# Nanobody design against Protein Gp38

A lone glutamate was the only acidic residue in the site on Protein Gp38, a surface of mostly strands and loops, rich in serines and hydrophobic side chains.

Target sequence: MAGWVAGRMANAISIYANGGWFGIPNGWVADSCGIVSVHAEAVGGGGDLDAELYVNGTLESGHHAGNAGSWGASSLVGAGATVSFSIGKGSLNHFQFRRMQ

Starting nanobody (VHH): QVQLVESGGGMVQPGGSLRLSCAASGFTFSEYAMSWVRRAPGKGPEWVSTIDGYSGRTSYADSVKGRFTISRDNAKNTLYLQMNSLKPEDTALYYCTAFPDYSSSNVQNGPLYWGQGTQVTVSS

Co-folded model of the target and the binder:
Amino acid sequence: MAGWVAGRMANAISIYANGGWFGIPNGWVADSCGIVSVHAEAVGGGGDLDAELYVNGTLESGHHAGNAGSWGASSLVGAGATVSFSIGKGSLNHFQFRRMQ
Amino acid sequence: QVQLVESGGGMVQPGGSLRLSCAASGFTFSEYAMSWVRRAPGKGPEWVSTIDGYSGRTSYADSVKGRFTISRDNAKNTLYLQMNSLKPEDTALYYCTAFPDYSSSNVQNGPLYWGQGTQVTVSS
Repeated sequence: MAGWVAGRMANAISIYANGGWFGIPNGWVADSCGIVSVHAEAVGGGGDLDAELYVNGTLESGHHAGNAGSWGASSLVGAGATVSFSIGKGSLNHFQFRRMQ
Repeated sequence: QVQLVESGGGMVQPGGSLRLSCAASGFTFSEYAMSWVRRAPGKGPEWVSTIDGYSGRTSYADSVKGRFTISRDNAKNTLYLQMNSLKPEDTALYYCTAFPDYSSSNVQNGPLYWGQGTQVTVSS
């Protein structure tokens, strides 16, 4: 599976490979326009998953389910945005950022 | 093949209005959050506005709140940006972008799609 560099023509296929993504701490303030991504999974492969993604304190996306596998969310944010996640049940796989060029 | 094609840019005087469109194909449009991002000469990309796929929730950069309105027509696979009270600072190449709306699927590092951009020039 091939990834594409962001540009003028939209033609991207993303995979979990680290193609310009870097890990960020919870509550990170974006230093550029870019994409924040979070991925979490239920402990034990079928338990509950409660996970949320926030941008500037506003809930962007969340997942609250039993018998869950995994969940991910992404958001395009501007420079200066504060990005954070919460996990009530489950475990974090990644919290990452990719700068738009 | 995903395609995002912007249109509606042009030259306008300060205080004027323009309406940008973005025709989308190659994906299930209603499952994607859509954004406008702009790039002024010599600057990096600046996020302008986002609209969610299902909820229709909108958000705006502070620099455009009250002047710009994002909307979408899921039946026509088209994203819009109504730009009013335009200022010279709004001069830029405006791109349509798309993300999966994760409320419907489990996708890690979801793809980012960009259009080719449409030029907006605000000058007196």

Every structure and outcome here was computed, not measured in a lab. Numbering runs sequentially along each chain and follows no antibody scheme. Each candidate was made from the current lead, initially the starting nanobody, which could not be placed reliably on the target.

1. Status of Asn109→Gln + Leu112→Val: predicted affinity stayed about level with the current lead. The binder lacked a dependable pose with or without these CDR3 swaps, so there were no contacts to compare. Neither swap was kept.

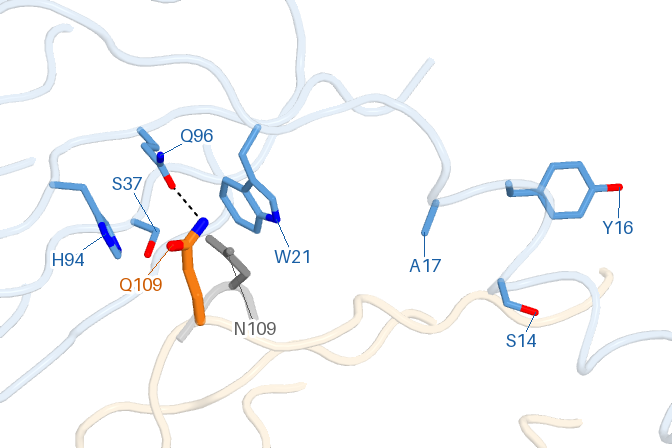
Asn109→Gln, with the old side chain gray, the new one orange, and target residues including Tyr16, Trp21 and Gln96 blue. Only one of the repeated predictions is pictured each time, with dashes for its possible hydrogen bonds; the text counts only contacts that most of the models share.

2. According to the structural model, Arg57→Thr + Tyr102→Pro + Pro111→Arg decreased binding. With one swap in CDR2 and two in CDR3, the binder's placement remained uncertain and the loss unexplained. The starting design stayed the current lead.

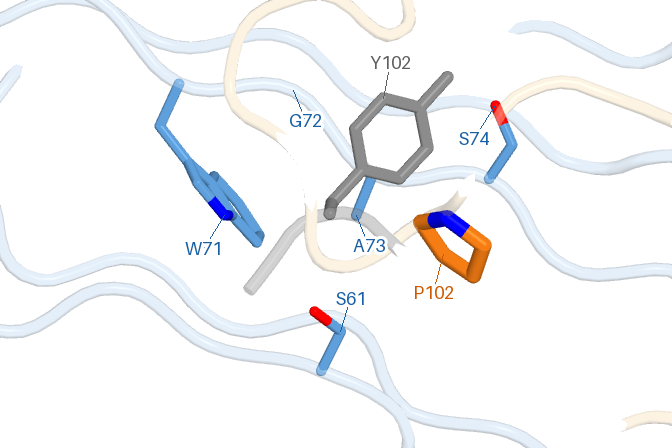
Tyr102→Pro with target Ser61, Trp71 and Ala73.

3. Compared with the current lead, the binder carrying Gln108→Tyr + Gly110→Ala showed a loss of predicted affinity. Both swaps added bulk to CDR3, but no trustworthy pose showed why they fared worse, and they were dropped.

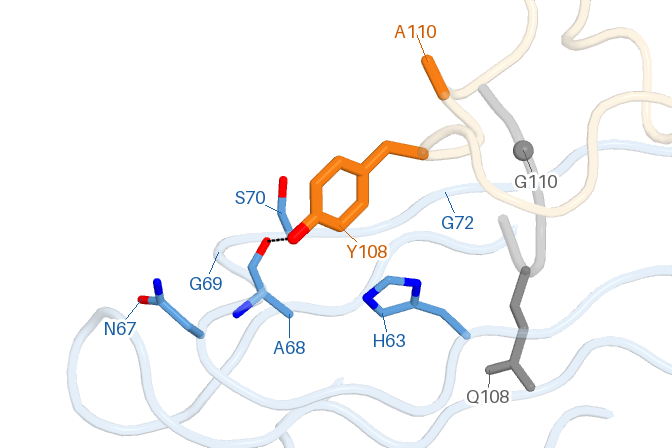
Gln108→Tyr + Gly110→Ala with target His63, Asn67 and Ser70, the old binder laid onto the new pose.

4. Status of Phe99→Leu + Tyr102→Pro + Tyr113→Trp: predicted affinity improved greatly. A credible pose emerged, with CDR3 resting Leu99 against target Ser74 and Ser75, Pro102 against target Ser61 and Ala73, and Trp113 against target Ala12. Smaller residues at 99 and 102 may have let the loop lie closer to the strands, though this candidate isolated no single swap. It became the current lead.

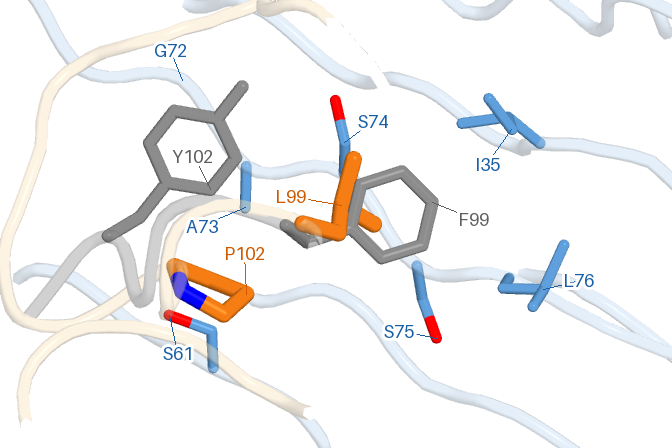
Phe99→Leu + Tyr102→Pro with target Ser61, Ala73, Ser74 and Ser75.

5. In the model, Gly110→Ile sharply decreased binding. This CDR3 glycine had only grazed target Tyr16, yet with isoleucine the pose became unreliable. The loop may have needed glycine's small size or backbone freedom, and Gly110 stayed.

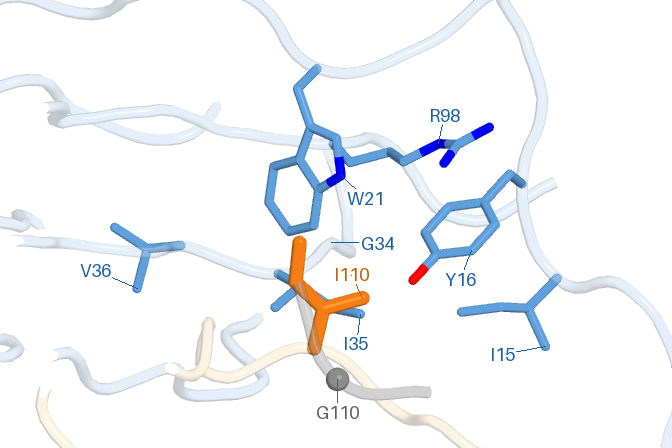
Gly110→Ile laid onto the earlier pose, with target Tyr16, Trp21 and Ile35.

6. Against the current lead, the binder carrying Arg57→Trp + Pro102→Tyr lost predicted affinity. In CDR2, Arg57's hydrogen bond to the backbone of target Leu59 gave way to tryptophan packing against target Thr58. In CDR3, proline's fit against target Ser61 and Ala73 became a faint tyrosine contact with Gly72 and Ala73. Either change could have been responsible, and both were discarded.

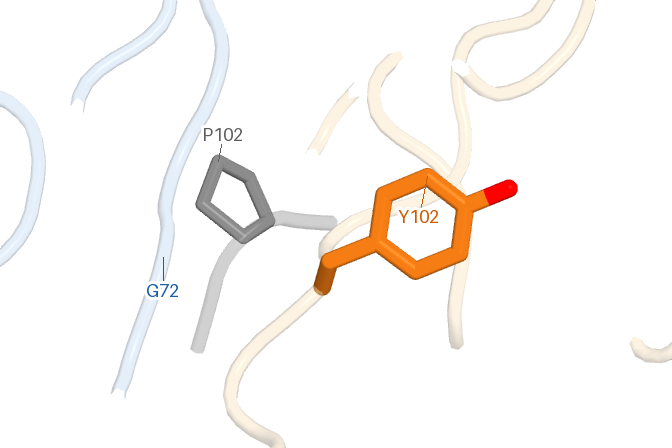
Pro102→Tyr with target Gly72, the old binder laid onto the new pose.

7. Status of Asn106→Tyr + Pro111→Arg: predicted affinity improved. In CDR3, Asn106 had hydrogen-bonded to the target backbone at Ser70 and Gly72 and leaned on Trp71. Tyrosine instead lay against target His39, Gly72 and His94, hydrogen-bonding to the last. Arg111 reached target Ala12, where proline had made no lasting contact, and binder Gln3 met target Met9. The longer side chains plausibly covered more surface, and both entered the current lead.

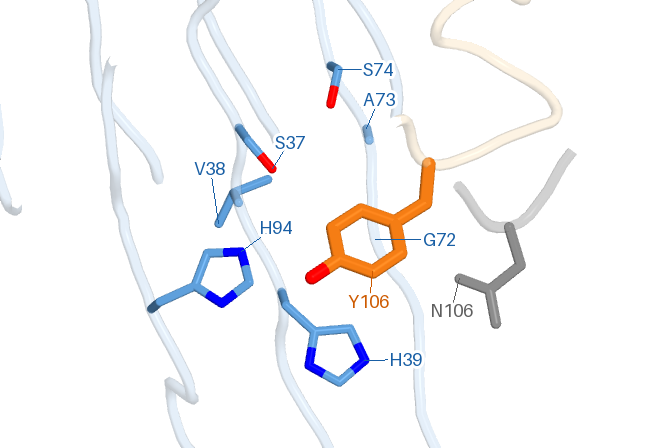
Asn106→Tyr with target His39, Gly72 and His94, the old binder laid onto the new pose.

8. According to the model, Ala33→Phe greatly decreased binding. This CDR1 position, previously without a stable partner, now pressed a ring against target Glu60. Binder Pro102 gained packing with target Ser61, but several contacts disappeared, including binder Val107's backbone hydrogen bond to target Ser74. A bulky nonpolar group probably suited the acidic spot poorly, and Ala33 stayed.

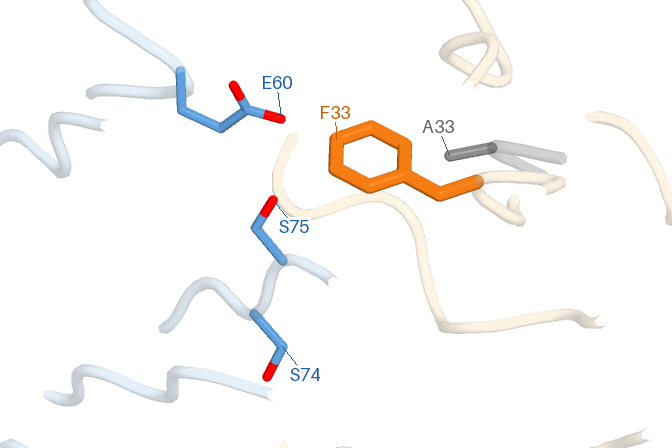
Ala33→Phe with target Glu60, Ser74 and Ser75.

9. Relative to the current lead, the binder carrying Arg57→Ala + Gly110→Asn + Leu112→Ile showed a large loss of predicted affinity. Alanine gave up arginine's salt bridge to target Glu60 and hydrogen bond to Leu59. Asn110 lost glycine's backbone hydrogen bond to target Tyr16 and only brushed Trp21 and Ile35. Ile112 touched target Ile35 and Met100 but lacked leucine's backbone pairing with Ile13. Each swap removed polar contacts, so none could be singled out, and all were dropped.

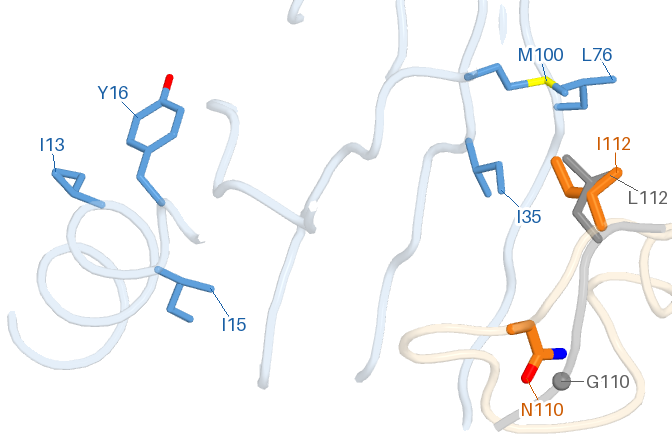
Gly110→Asn + Leu112→Ile with target Ile13, Tyr16, Ile35 and Met100.

10. Status of Ser105→Tyr + Leu112→Tyr: predicted affinity diminished. CDR3 position 105 remained at the fringe of the interface. Tyr112 lay against target Ile15, Ile35 and Met100 but lost the backbone hydrogen bond with Ile13, while packing elsewhere on target Met9, His39 and Ala12 lapsed. The new hydrophobic contacts apparently did not compensate, and the candidate was set aside.

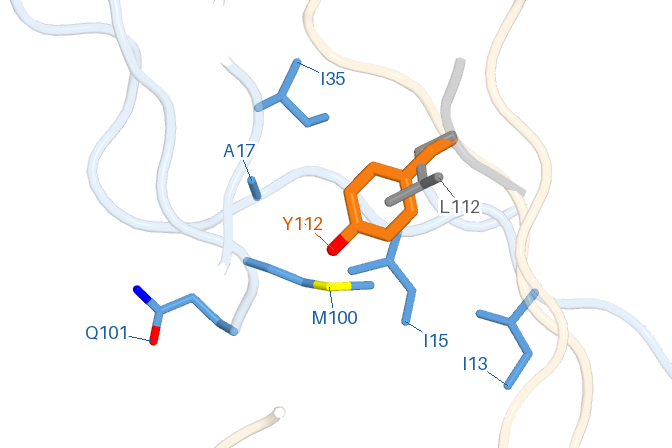
Leu112→Tyr with target Ile13, Ile15, Ile35 and Met100.

11. In the structural model, Tyr106→His left binding about unchanged. Histidine settled on target Trp71 in place of His39, Gly72 and His94, while binder Arg111 moved from target Ala12 to Ser14 and Tyr16. These CDR3 contacts seemed exchangeable, suggesting that the hydrogen bond to target His94 was dispensable. The current lead kept Tyr106.

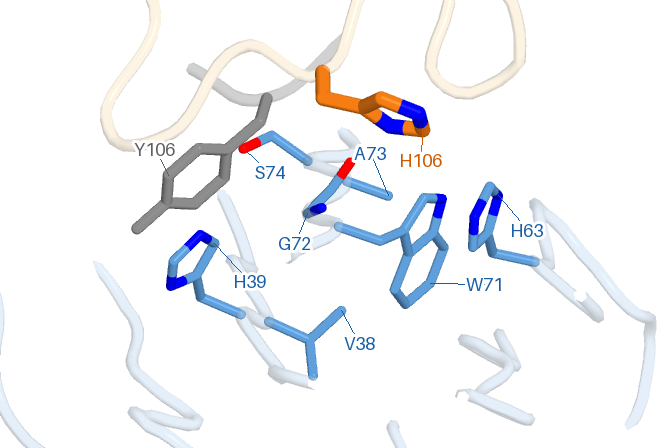
Tyr106→His with target His39, Trp71 and Gly72.

12. Compared with the current lead, the binder carrying Ser35→Ala showed a steep loss of predicted affinity. Either residue at this CDR1 position only skimmed target Leu76, so direct contacts did not explain it. The pose shifted, separating binder Leu99 from target Ile35 and breaking binder Val107's hydrogen bond to target Ser74. The hydroxyl may have supported the binder's own structure, and serine stayed.

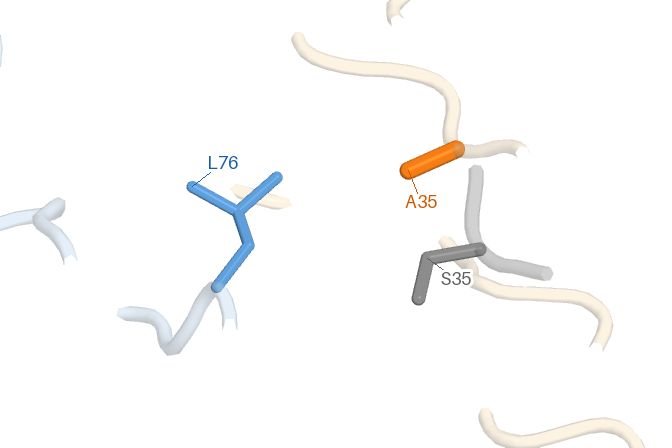
Ser35→Ala with target Leu76.

13. Status of Ser105→Ile: predicted affinity diminished. Serine had lightly touched target Gly72, Ala73 and Ser74, whereas isoleucine grazed only Gly72. Losses elsewhere included binder Leu112's backbone pairing with target Ile13, suggesting that the bulkier residue disturbed CDR3. The swap was dropped.

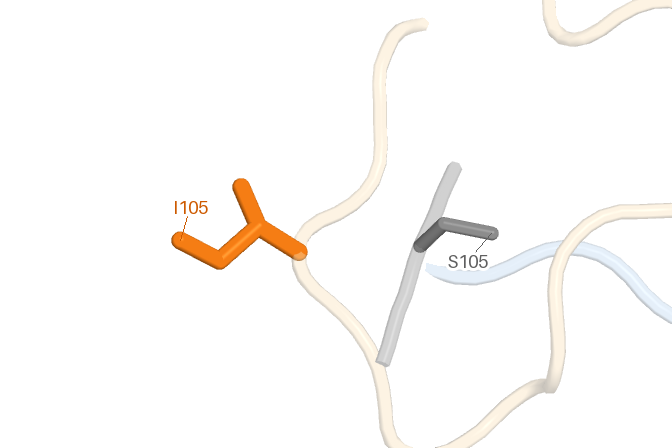
Ser105→Ile, with no target residue near enough to draw.

14. According to the model, Leu99→Phe greatly decreased binding. Restoring the original CDR3 ring preserved contact with target Ser75 and Leu76 but lost Ile35. The pose moved, and although binder Trp114 reached target Ile15, binder Val107 lost its hydrogen bond to target Ser74. This lone reversion suggested that leucine's smaller, nonplanar shape mattered, and Leu99 stayed.

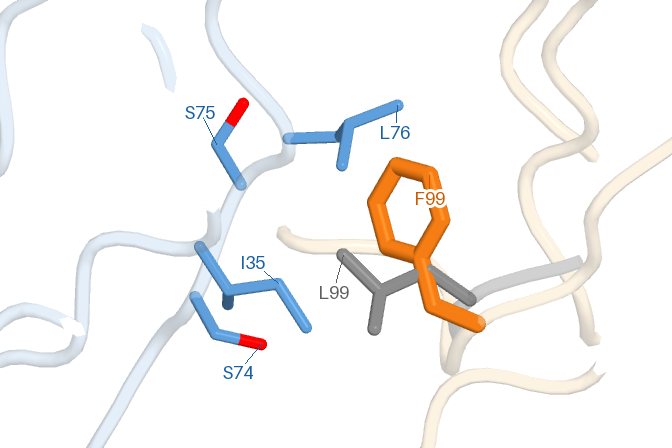
Leu99→Phe with target Ile35, Ser75 and Leu76.

15. Against the current lead, the binder carrying Pro102→Asn + Ser103→Asn + Leu112→Ser showed a large loss of predicted affinity. No reliable pose remained. Pro102 had made a backbone hydrogen bond to target Ser61, which binder Ser103 scarcely reached, and Leu112 had nestled against target Ile13 and Met100. Losing proline's rigidity or leucine's hydrophobic surface could have unsettled CDR3, and the candidate was discarded.

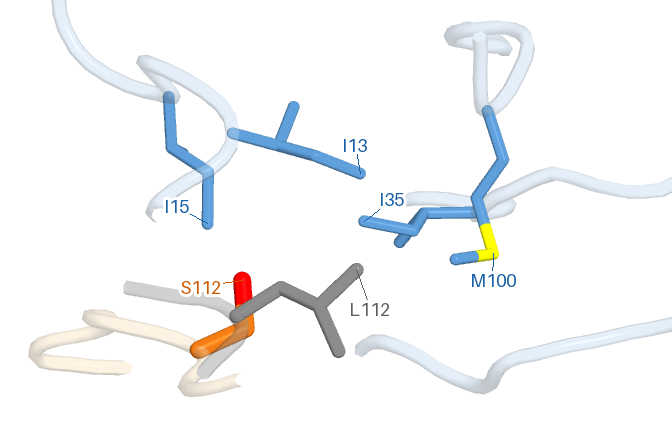
Leu112→Ser laid onto the earlier pose, with target Ile13, Ile35 and Met100.

16. Status of Asp52→Arg: predicted affinity improved. The CDR2 aspartate had held a negative charge close to target Glu60. Arginine formed a salt bridge with that glutamate and a hydrogen bond to its backbone. Turning repulsion into attraction likely outweighed binder Arg111's lost contact with target Ala12, and the swap was kept.

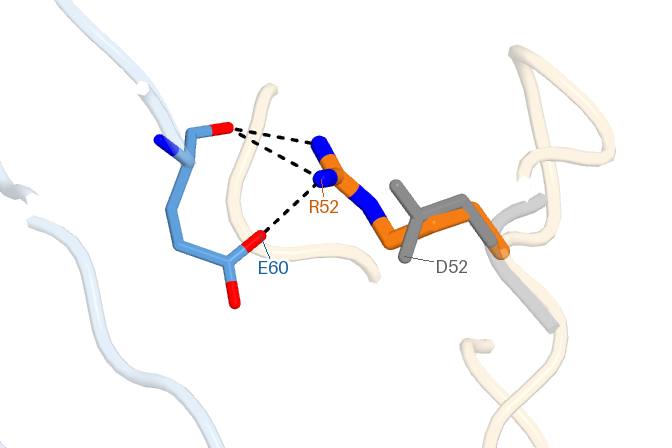
Asp52→Arg with target Glu60.

Candidate 16 was the best overall, with predicted binding far better than at the start. It carried Asp52→Arg + Phe99→Leu + Tyr102→Pro + Asn106→Tyr + Pro111→Arg + Tyr113→Trp.

Final sequence: QVQLVESGGGMVQPGGSLRLSCAASGFTFSEYAMSWVRRAPGKGPEWVSTIRGYSGRTSYADSVKGRFTISRDNAKNTLYLQMNSLKPEDTALYYCTALPDPSSSYVQNGRLWWGQGTQVTVSS

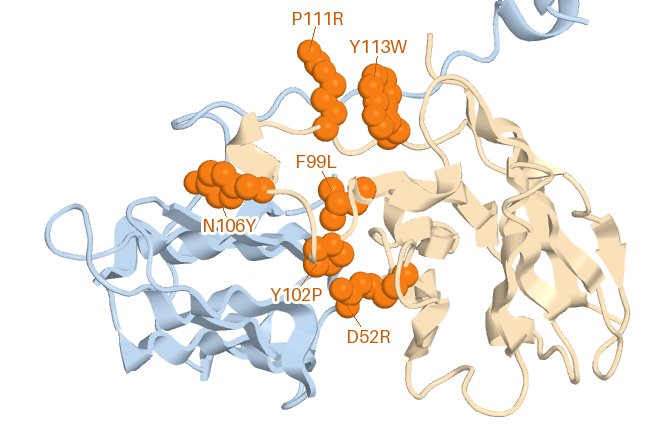
The final complex, with the target pale blue, the binder pale orange, and side chains that differ from the start as orange spheres.

## What this target wants from a binder

The predictions favored positive charge facing target Glu60, supplied by binder Arg52 and Arg57. They also favored medium-sized hydrophobic residues in CDR3: Leu99 against target Ile35, Ser75 and Leu76, and Leu112 against target Ile35 and Met100, although position 112 was never changed alone. Binder Val107 added a backbone hydrogen bond to target Ser74 that several of the poorest candidates lost.

Binder Pro102, Arg111 and Trp113 belonged to favored combinations, without individual credit, and position 106 accepted tyrosine or histidine. Framework Val37, Pro45, Trp47 and Trp114, never varied, covered the hydrophobic surface around target Cys33, Leu76 and Met100.

The predictions favored avoiding an acid at binder position 52, phenylalanine at 99, added bulk at Ala33, Ser105 or Gly110, and removal of the Ser35 hydroxyl. Those small residues were worth keeping even though they made little contact with the target.